The starting design was a 114-residue nanobody (VHH) directed against a Bet v I/Major latex protein domain-containing protein from Lamiales.

Target sequence: MGKLVSQISIRWEGEVFQLFLSPNHFSNICPDIIHSVDLVASQWGSVDSIILWNYNIEIIEAVNYENKSIRYKVIEGDVMQVYNEFKICVDVSAINEEENLVTWTNEYDKKSEAMPEPTLILEAGLAMTKQIENHPIIFPN

Starting nanobody: QVQLVESGGGLVQAGGSLRLSCAASGSSFRFFNMGWYRQAPGKQRELVAAIRFLGIINYADSVKGRFTLSRDNAKNTVYLQMNSLKPEDTAVYYCNVGGRRSYWGQGTQVTVSS

Structure prediction before any mutation:
Amino acid sequence: MGKLVSQISIRWEGEVFQLFLSPNHFSNICPDIIHSVDLVASQWGSVDSIILWNYNIEIIEAVNYENKSIRYKVIEGDVMQVYNEFKICVDVSAINEEENLVTWTNEYDKKSEAMPEPTLILEAGLAMTKQIENHPIIFPN
Amino acid sequence: QVQLVESGGGLVQAGGSLRLSCAASGSSFRFFNMGWYRQAPGKQRELVAAIRFLGIINYADSVKGRFTLSRDNAKNTVYLQMNSLKPEDTAVYYCNVGGRRSYWGQGTQVTVSS
């Protein structure tokens, strides 16, 4: 079992945690990283909803609204060719009204020692989070 | 706007080699799957080779051992080295980037004469 953690601080006037709960906007925010985000089952932001992110199907395994934390489990796609298990946690901590600290955690079990550490997956999360700063306020509908 | 430009097609005799290039502009695609498809007259477009986001490369059975896919991230370019070409490899070859939102090149003709 492996774990990678990284953090990024961003300035954005909207509700950062809400973007991660209802992530359908990310294909517009950062099309170079996320070309599509689609709801496959249930509803946005709910536990047990199933979301297609680019090439991988992920289920929301847990949401903690008080601590602003979401855990996704990858259940299908290219990630599952490298790992026996892969979980992604996103945590949002408000520094002030406009600044947020976003923590990305990858928890994984590699299929073999020869398989790579998931640094590119972690880097993608950090890069998409950074792009939030460069976009106008998005209002959920 | 994302643009994909294929090059390197042409006419070659059976047993020969060609190298196809696909240069992408307007965006970096290091987080995307990239690959090549081909379509012969009267047939459906089929996967030839793809390199996945995590570095996994898949080849169609008909080209394994003869074709090699590679990527140059600095040039935002993928290459398809095609060796031991056969007449049945004759097709228009298309560069593809993405998944559900796919980007396609214009295509480059490969013709293998017997």

Residues are numbered sequentially along each chain, not by an antibody scheme. All structures and binding effects described here were computed, and none was measured.

In the nanobody's CDR1, S27 hydrogen-bonded to target D32, R30 formed a salt bridge with target E123, and F31 lay against target I33, L120, E123 and A124. Binder F32 covered target D32, I33 and H35, while binder N33 met target Y55. In CDR2, R52 paired with target D78, and F53, L54 and I56 rested on helical target residues including V79, Q81, V82, L120 and I121. CDR3 reached target D38, H35 and Y55.

## Design 1: S27R

The binder mutation S27R was predicted to be beneficial. The serine's hydrogen bond to target D32 gave way to only a glancing contact between the arginine and target P31 and D32. A positive charge near the aspartate may have helped, although no salt bridge appeared in this model. This design became the current lead.

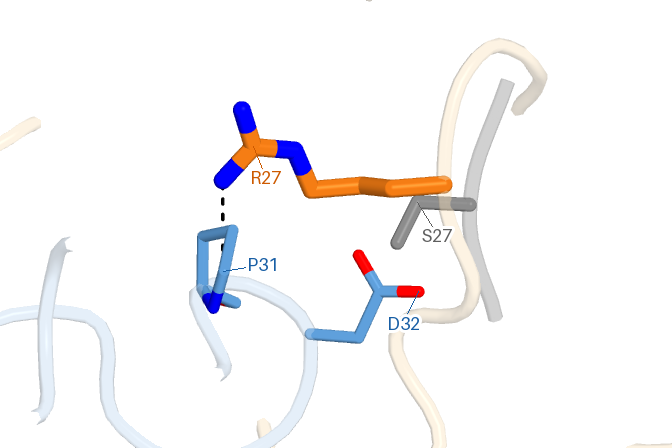
S27R beside target P31 and D32, with the old side chain in gray, the new one in orange and target residues in blue. Dashes in these pictures mark polar contacts in a single prediction; the discussion ignores those that don't recur across predictions.

## Design 2: R27V/M34A

Combining R27V with M34A had a deleterious predicted effect, and the lead was unchanged. The variant could not be placed reliably on the target. Valine removed the charge near target D32, whereas binder M34 had made no consistent contact, but this pair alone could not apportion the loss.

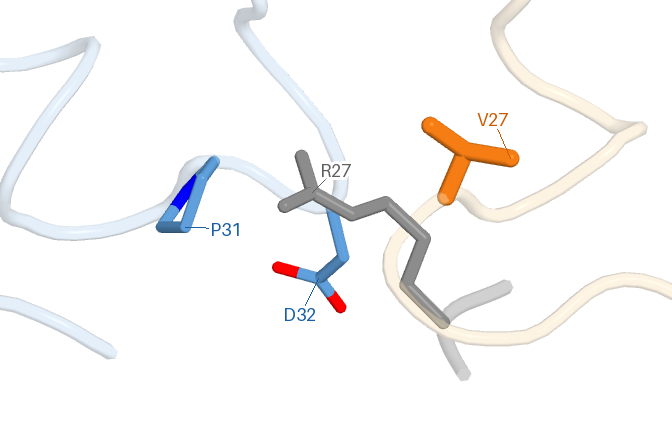
R27V, shown with target P31 and D32.

## Design 3: F32L/G99L

F32L/G99L was predicted to be neutral and was not retained. Binder L32 touched target D32 and H35 just as the phenylalanine had, while L99 found no stable partner. CDR1 gained contacts with target D32 and E123, perhaps offsetting losses that included the backbone hydrogen bond from binder G98 to target Y55.

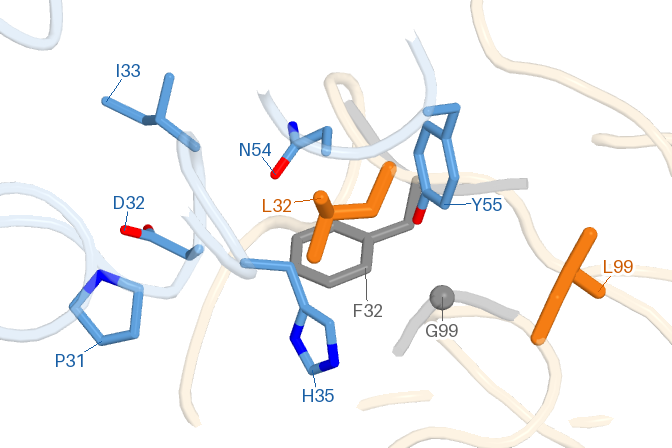
F32L and G99L near target D32, I33, H35 and Y55.

## Design 4: F53M/I57T

The prediction for F53M/I57T was beneficial, and both mutations were carried forward. Binder F53 had been leaning on target Y55, but methionine settled against target L120 and I121, an aliphatic surface that plausibly suits a flexible, nonpolar chain. Position 57 made no lasting contact with either residue, though its contribution was not tested separately. In the new lead, binder R27 also formed a salt bridge with target D32.

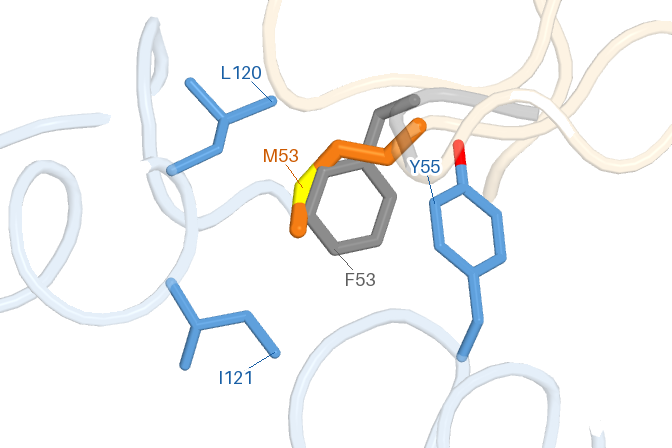
F53M with target Y55, L120 and I121.

## Design 5: R27V/F32L/G99L

The triple mutation R27V/F32L/G99L was predicted to be strongly deleterious and was discarded. No dependable binding geometry emerged, so new contacts could not be assessed. Valine could not have maintained the salt bridge to target D32, and the changes at binder positions 32 and 99 fell beside the same target loop.

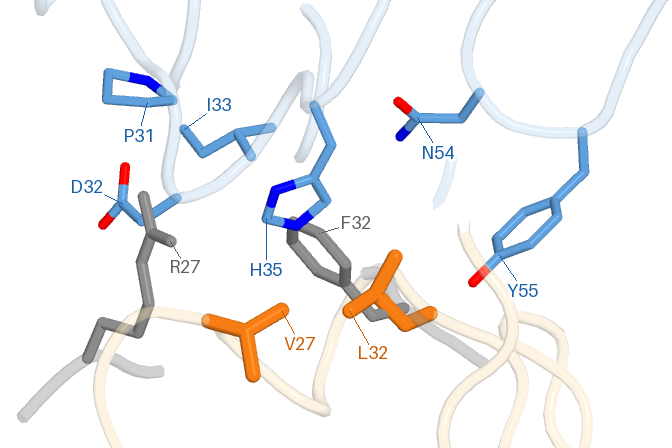
R27V and F32L near target P31, D32, I33 and H35.

## Design 6: F32L/G99L

On the current lead, F32L/G99L again gave a neutral prediction and was left out. Binder L32 kept target D32 and H35 and exchanged I33 for Y55, while L99 remained unengaged. Only the absence of R27V distinguished this variant from design 5, implicating valine in that large loss. The salt bridge from binder R27 was missing here too, so the arginine's value probably extended beyond that single bond.

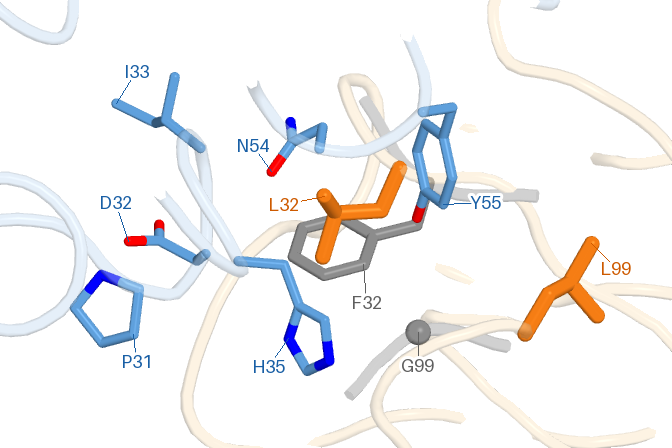
F32L and G99L alongside target D32, I33, H35 and Y55.

## Design 7: R27V/F32L

R27V/F32L was computed to be deleterious, leaving the lead in place. Binder V27 only grazed target D32, and L32 moved from target D32, I33 and H35 to Y55. Both positions thus largely withdrew from the target loop, a loss that a new backbone hydrogen bond between binder R101 and target H35 apparently did not repay.

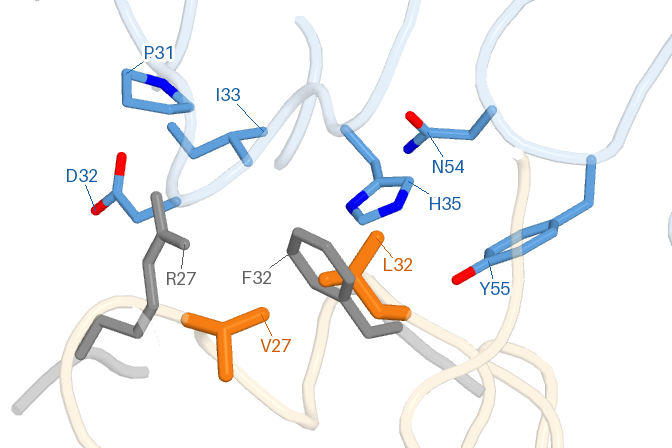
R27V and F32L with target P31, D32, H35 and Y55.

## Design 8: G99L

By itself, G99L was predicted to be deleterious and was not kept. Glycine had lightly brushed target H35 and Y55, and leucine brushed only Y55. This small difference hardly explained the result. Since the same mutation accompanied by F32L was neutral, leucine may have been harder to accommodate while binder position 32 held a bulky ring.

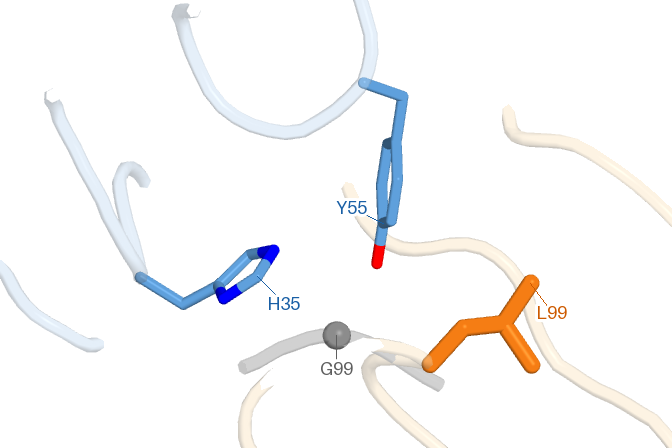
G99L beside target H35 and Y55.

## Design 9: F32L/N33P

A beneficial effect was predicted for F32L/N33P, which became the current lead. Binder L32 retained target D32 and I33 but released H35. Proline stayed against target Y55 while giving up the asparagine's hydrogen bonds to Y55 and D78. Elsewhere, binder R30, F31 and R52 gained contact with target L120, A127 and Y55, respectively. Better nonpolar packing may have outweighed the lost bonds, but neither mutation could be credited alone.

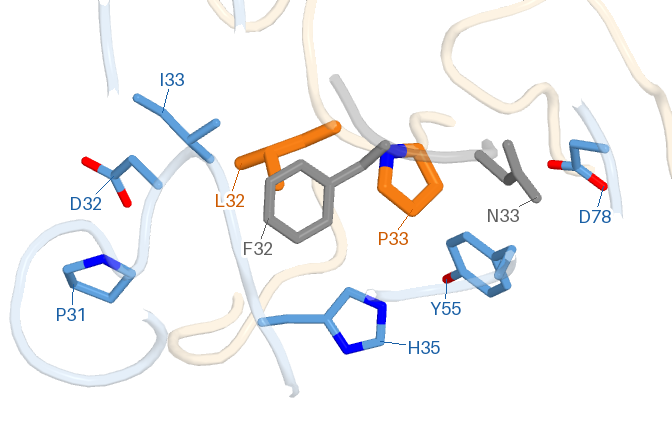
F32L and N33P among target D32, I33, H35, Y55 and D78.

## Design 10: R52K

Although chemically conservative, R52K was predicted to be deleterious, and arginine was kept. Lysine preserved the salt bridge with target D78 but no longer lay against target Y55, and binder L54 lost touch with D78. Charge alone therefore seemed insufficient. Arginine's flat guanidinium group can rest against an aromatic ring while pairing with a carboxylate.

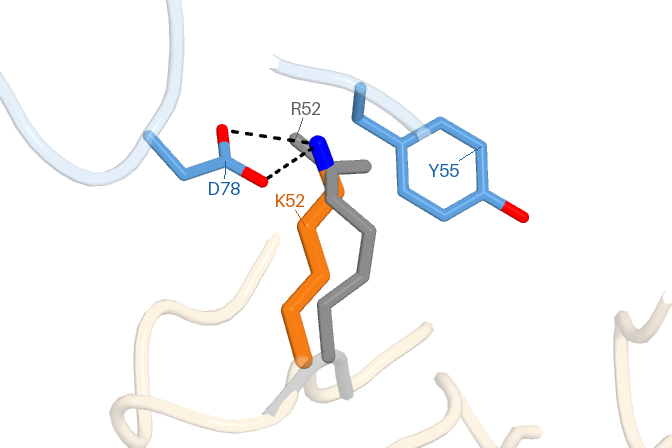
R52K with target Y55 and D78.

## Design 11: S28D/P33N/G99L

S28D/P33N/G99L was beneficial in the prediction, and all three mutations entered the lead. Binder L99 now nestled against target I33, I34 and H35, where glycine had only skimmed H35. The restored binder N33 hydrogen-bonded to target Y55, and R100 gained a hydrogen bond to the backbone of target H35.

Binder D28 made no consistent target contact, yet it was the only difference from design 6, in which L99 had been unengaged. The aspartate may therefore have acted indirectly, perhaps by shaping the binding loops, although the contacts revealed no mechanism.

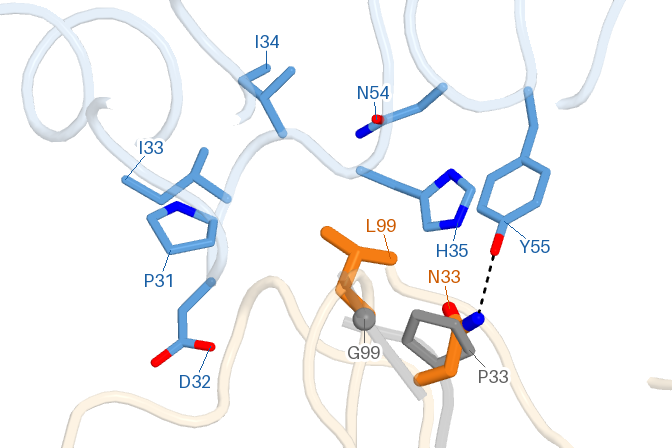
P33N and G99L near target I33, I34, H35 and Y55.

## Design 12: F31H/R101Y

F31H/R101Y carried a strongly deleterious prediction and was set aside. Histidine hydrogen-bonded to the backbone of target L120 and still met E123 and A124, but lost the phenylalanine's contacts with target I33 and A127. Binder Y101 rested on target P31, which the arginine had scarcely reached. A smaller, polar ring in a largely hydrophobic site was the likelier cause, though the mutations were not separated.

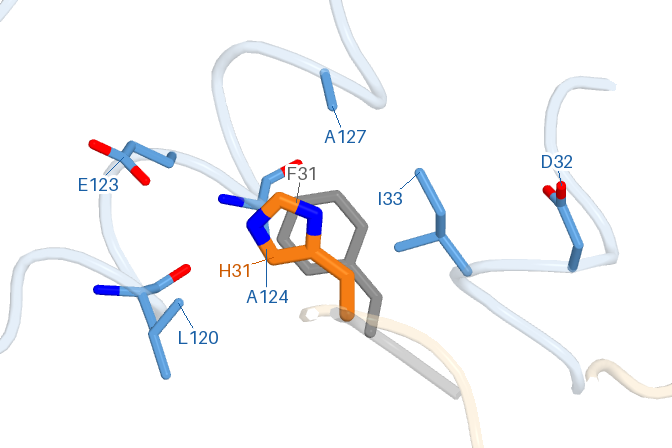
F31H among target I33, L120, E123, A124 and A127.

## Design 13: L32Y/L99G

The pair L32Y/L99G was predicted to be strongly deleterious, so both leucines stayed. Binder Y32 added target H35 to its contact with D32, but glycine had no side chain to replace the packing of L99 against target I33, I34 and H35. The nanobody shifted, with F31 losing target E123 and A127 and N33 losing its hydrogen bond to target Y55. The return of the backbone bond from binder G98 to Y55 evidently did not compensate.

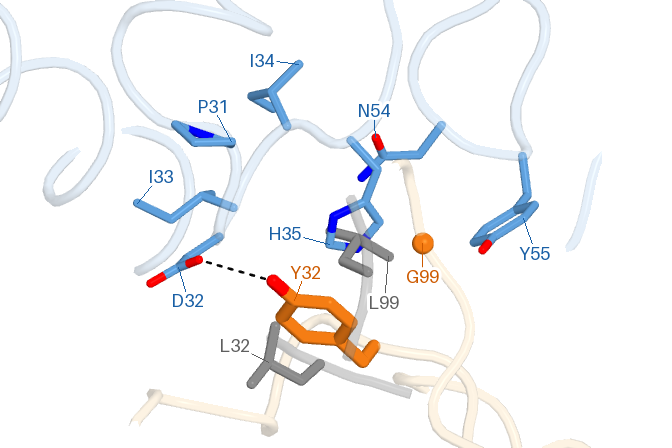
L32Y and L99G beside target D32, I33, I34, H35 and Y55.

## Design 14: M53F/L99P

For M53F/L99P the predicted effect was deleterious, and the lead stood. Phenylalanine reached target L120 and I121, as methionine had, whereas proline kept target H35 but lost I33 and I34. The contacts pointed toward position 99, where proline is shorter and constrains the backbone, without excluding a cost at position 53.

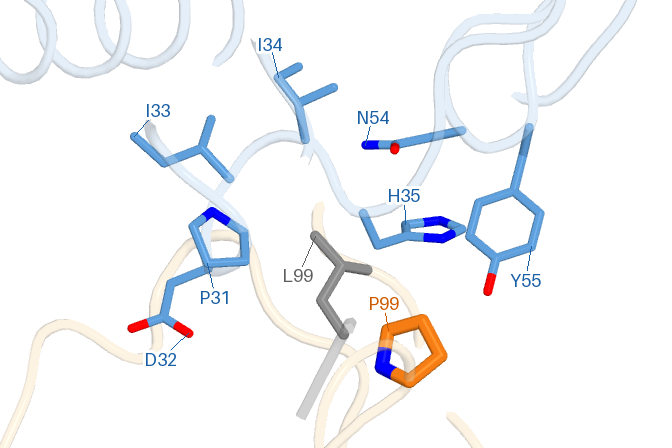
L99P with target I33, I34 and H35.

## Design 15: M34A

Tested alone, M34A was predicted to be neutral and was not adopted. Neither methionine nor alanine engaged the target consistently. This tolerance, though seen in a later background, suggested that R27V had been the main liability in design 2.

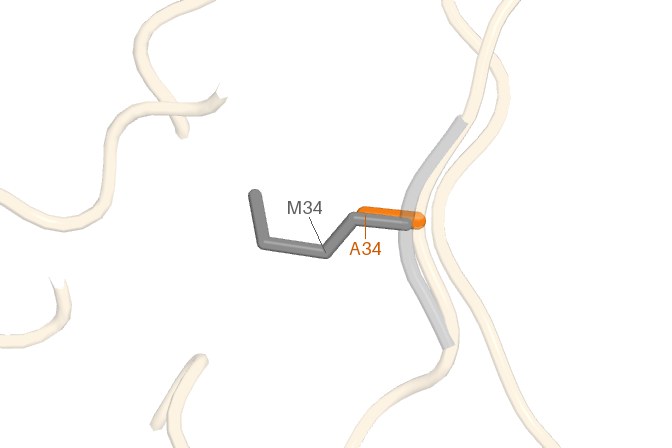
M34A, with no target residue close enough to be drawn.

## Design 16: F31Q/R100L

F31Q/R100L was computed to be strongly deleterious and was dropped. The variant had no reliable placement on the target. Glutamine replaced the aromatic ring bridging target I33 and the helix around L120, while leucine replaced an arginine that lay along target S27, P31 and H35 and hydrogen-bonded to the H35 backbone. Either change, or both, could have been responsible.

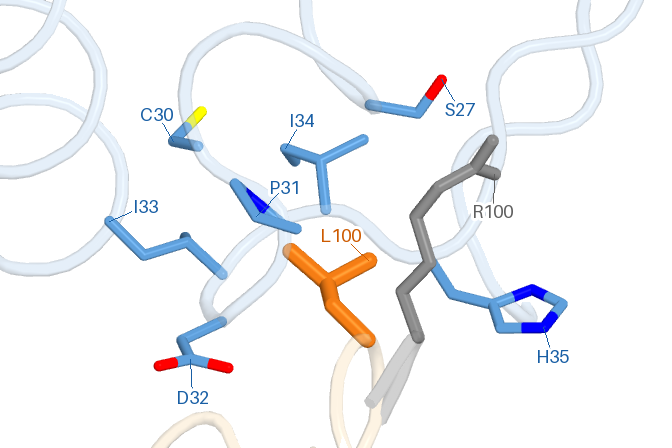
R100L, laid onto the earlier design's pose, with target S27, P31, D32 and H35.

## The resulting nanobody

Design 11 was the best overall, carrying S27R/S28D/F32L/F53M/I57T/G99L relative to the start. It was predicted to bind far better than the starting nanobody, with a confidently modelled interface.

Final sequence: QVQLVESGGGLVQAGGSLRLSCAASGRDFRFLNMGWYRQAPGKQRELVAAIRMLGITNYADSVKGRFTLSRDNAKNTVYLQMNSLKPEDTAVYYCNVGLRRSYWGQGTQVTVSS

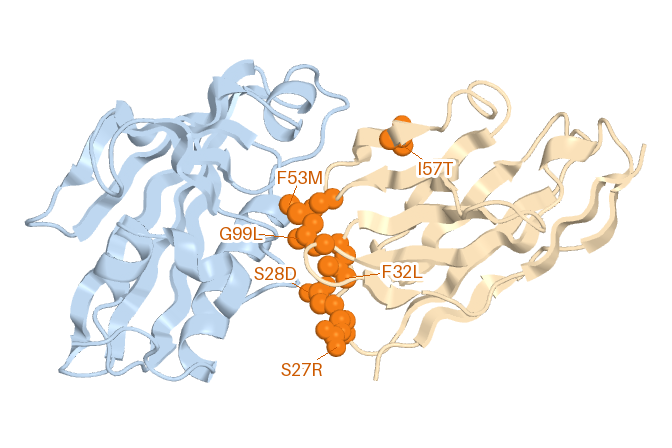
The whole final complex, with the target in pale blue, the binder in pale orange and side chains that differ from the start as orange spheres.

## What the target asks of a binder

The predictions favored a nonpolar center flanked by arginines. Binder F31 spanned target I33 and the helix from L120 to A127, while M53 and L54 covered target L120, I121 and V79. Leucine at binder position 99 suited target I33, I34 and H35, but it did so only in the company of L32 and D28. Binder N33 supplied a hydrogen bond to target Y55, although proline was also accommodated there.

Around this center, binder R27, R30 and R52 paired with target D32, E123 and D78, respectively, and R100 bonded to the backbone of target H35. Binder position 34 tolerated alanine.

The predictions disfavored valine at binder position 27, lysine at 52, and leucine at 99 while position 32 remained phenylalanine. They also argued against polar replacements for F31, removing R100, and shortening L99 once it was seated, although those changes were tested only alongside other mutations.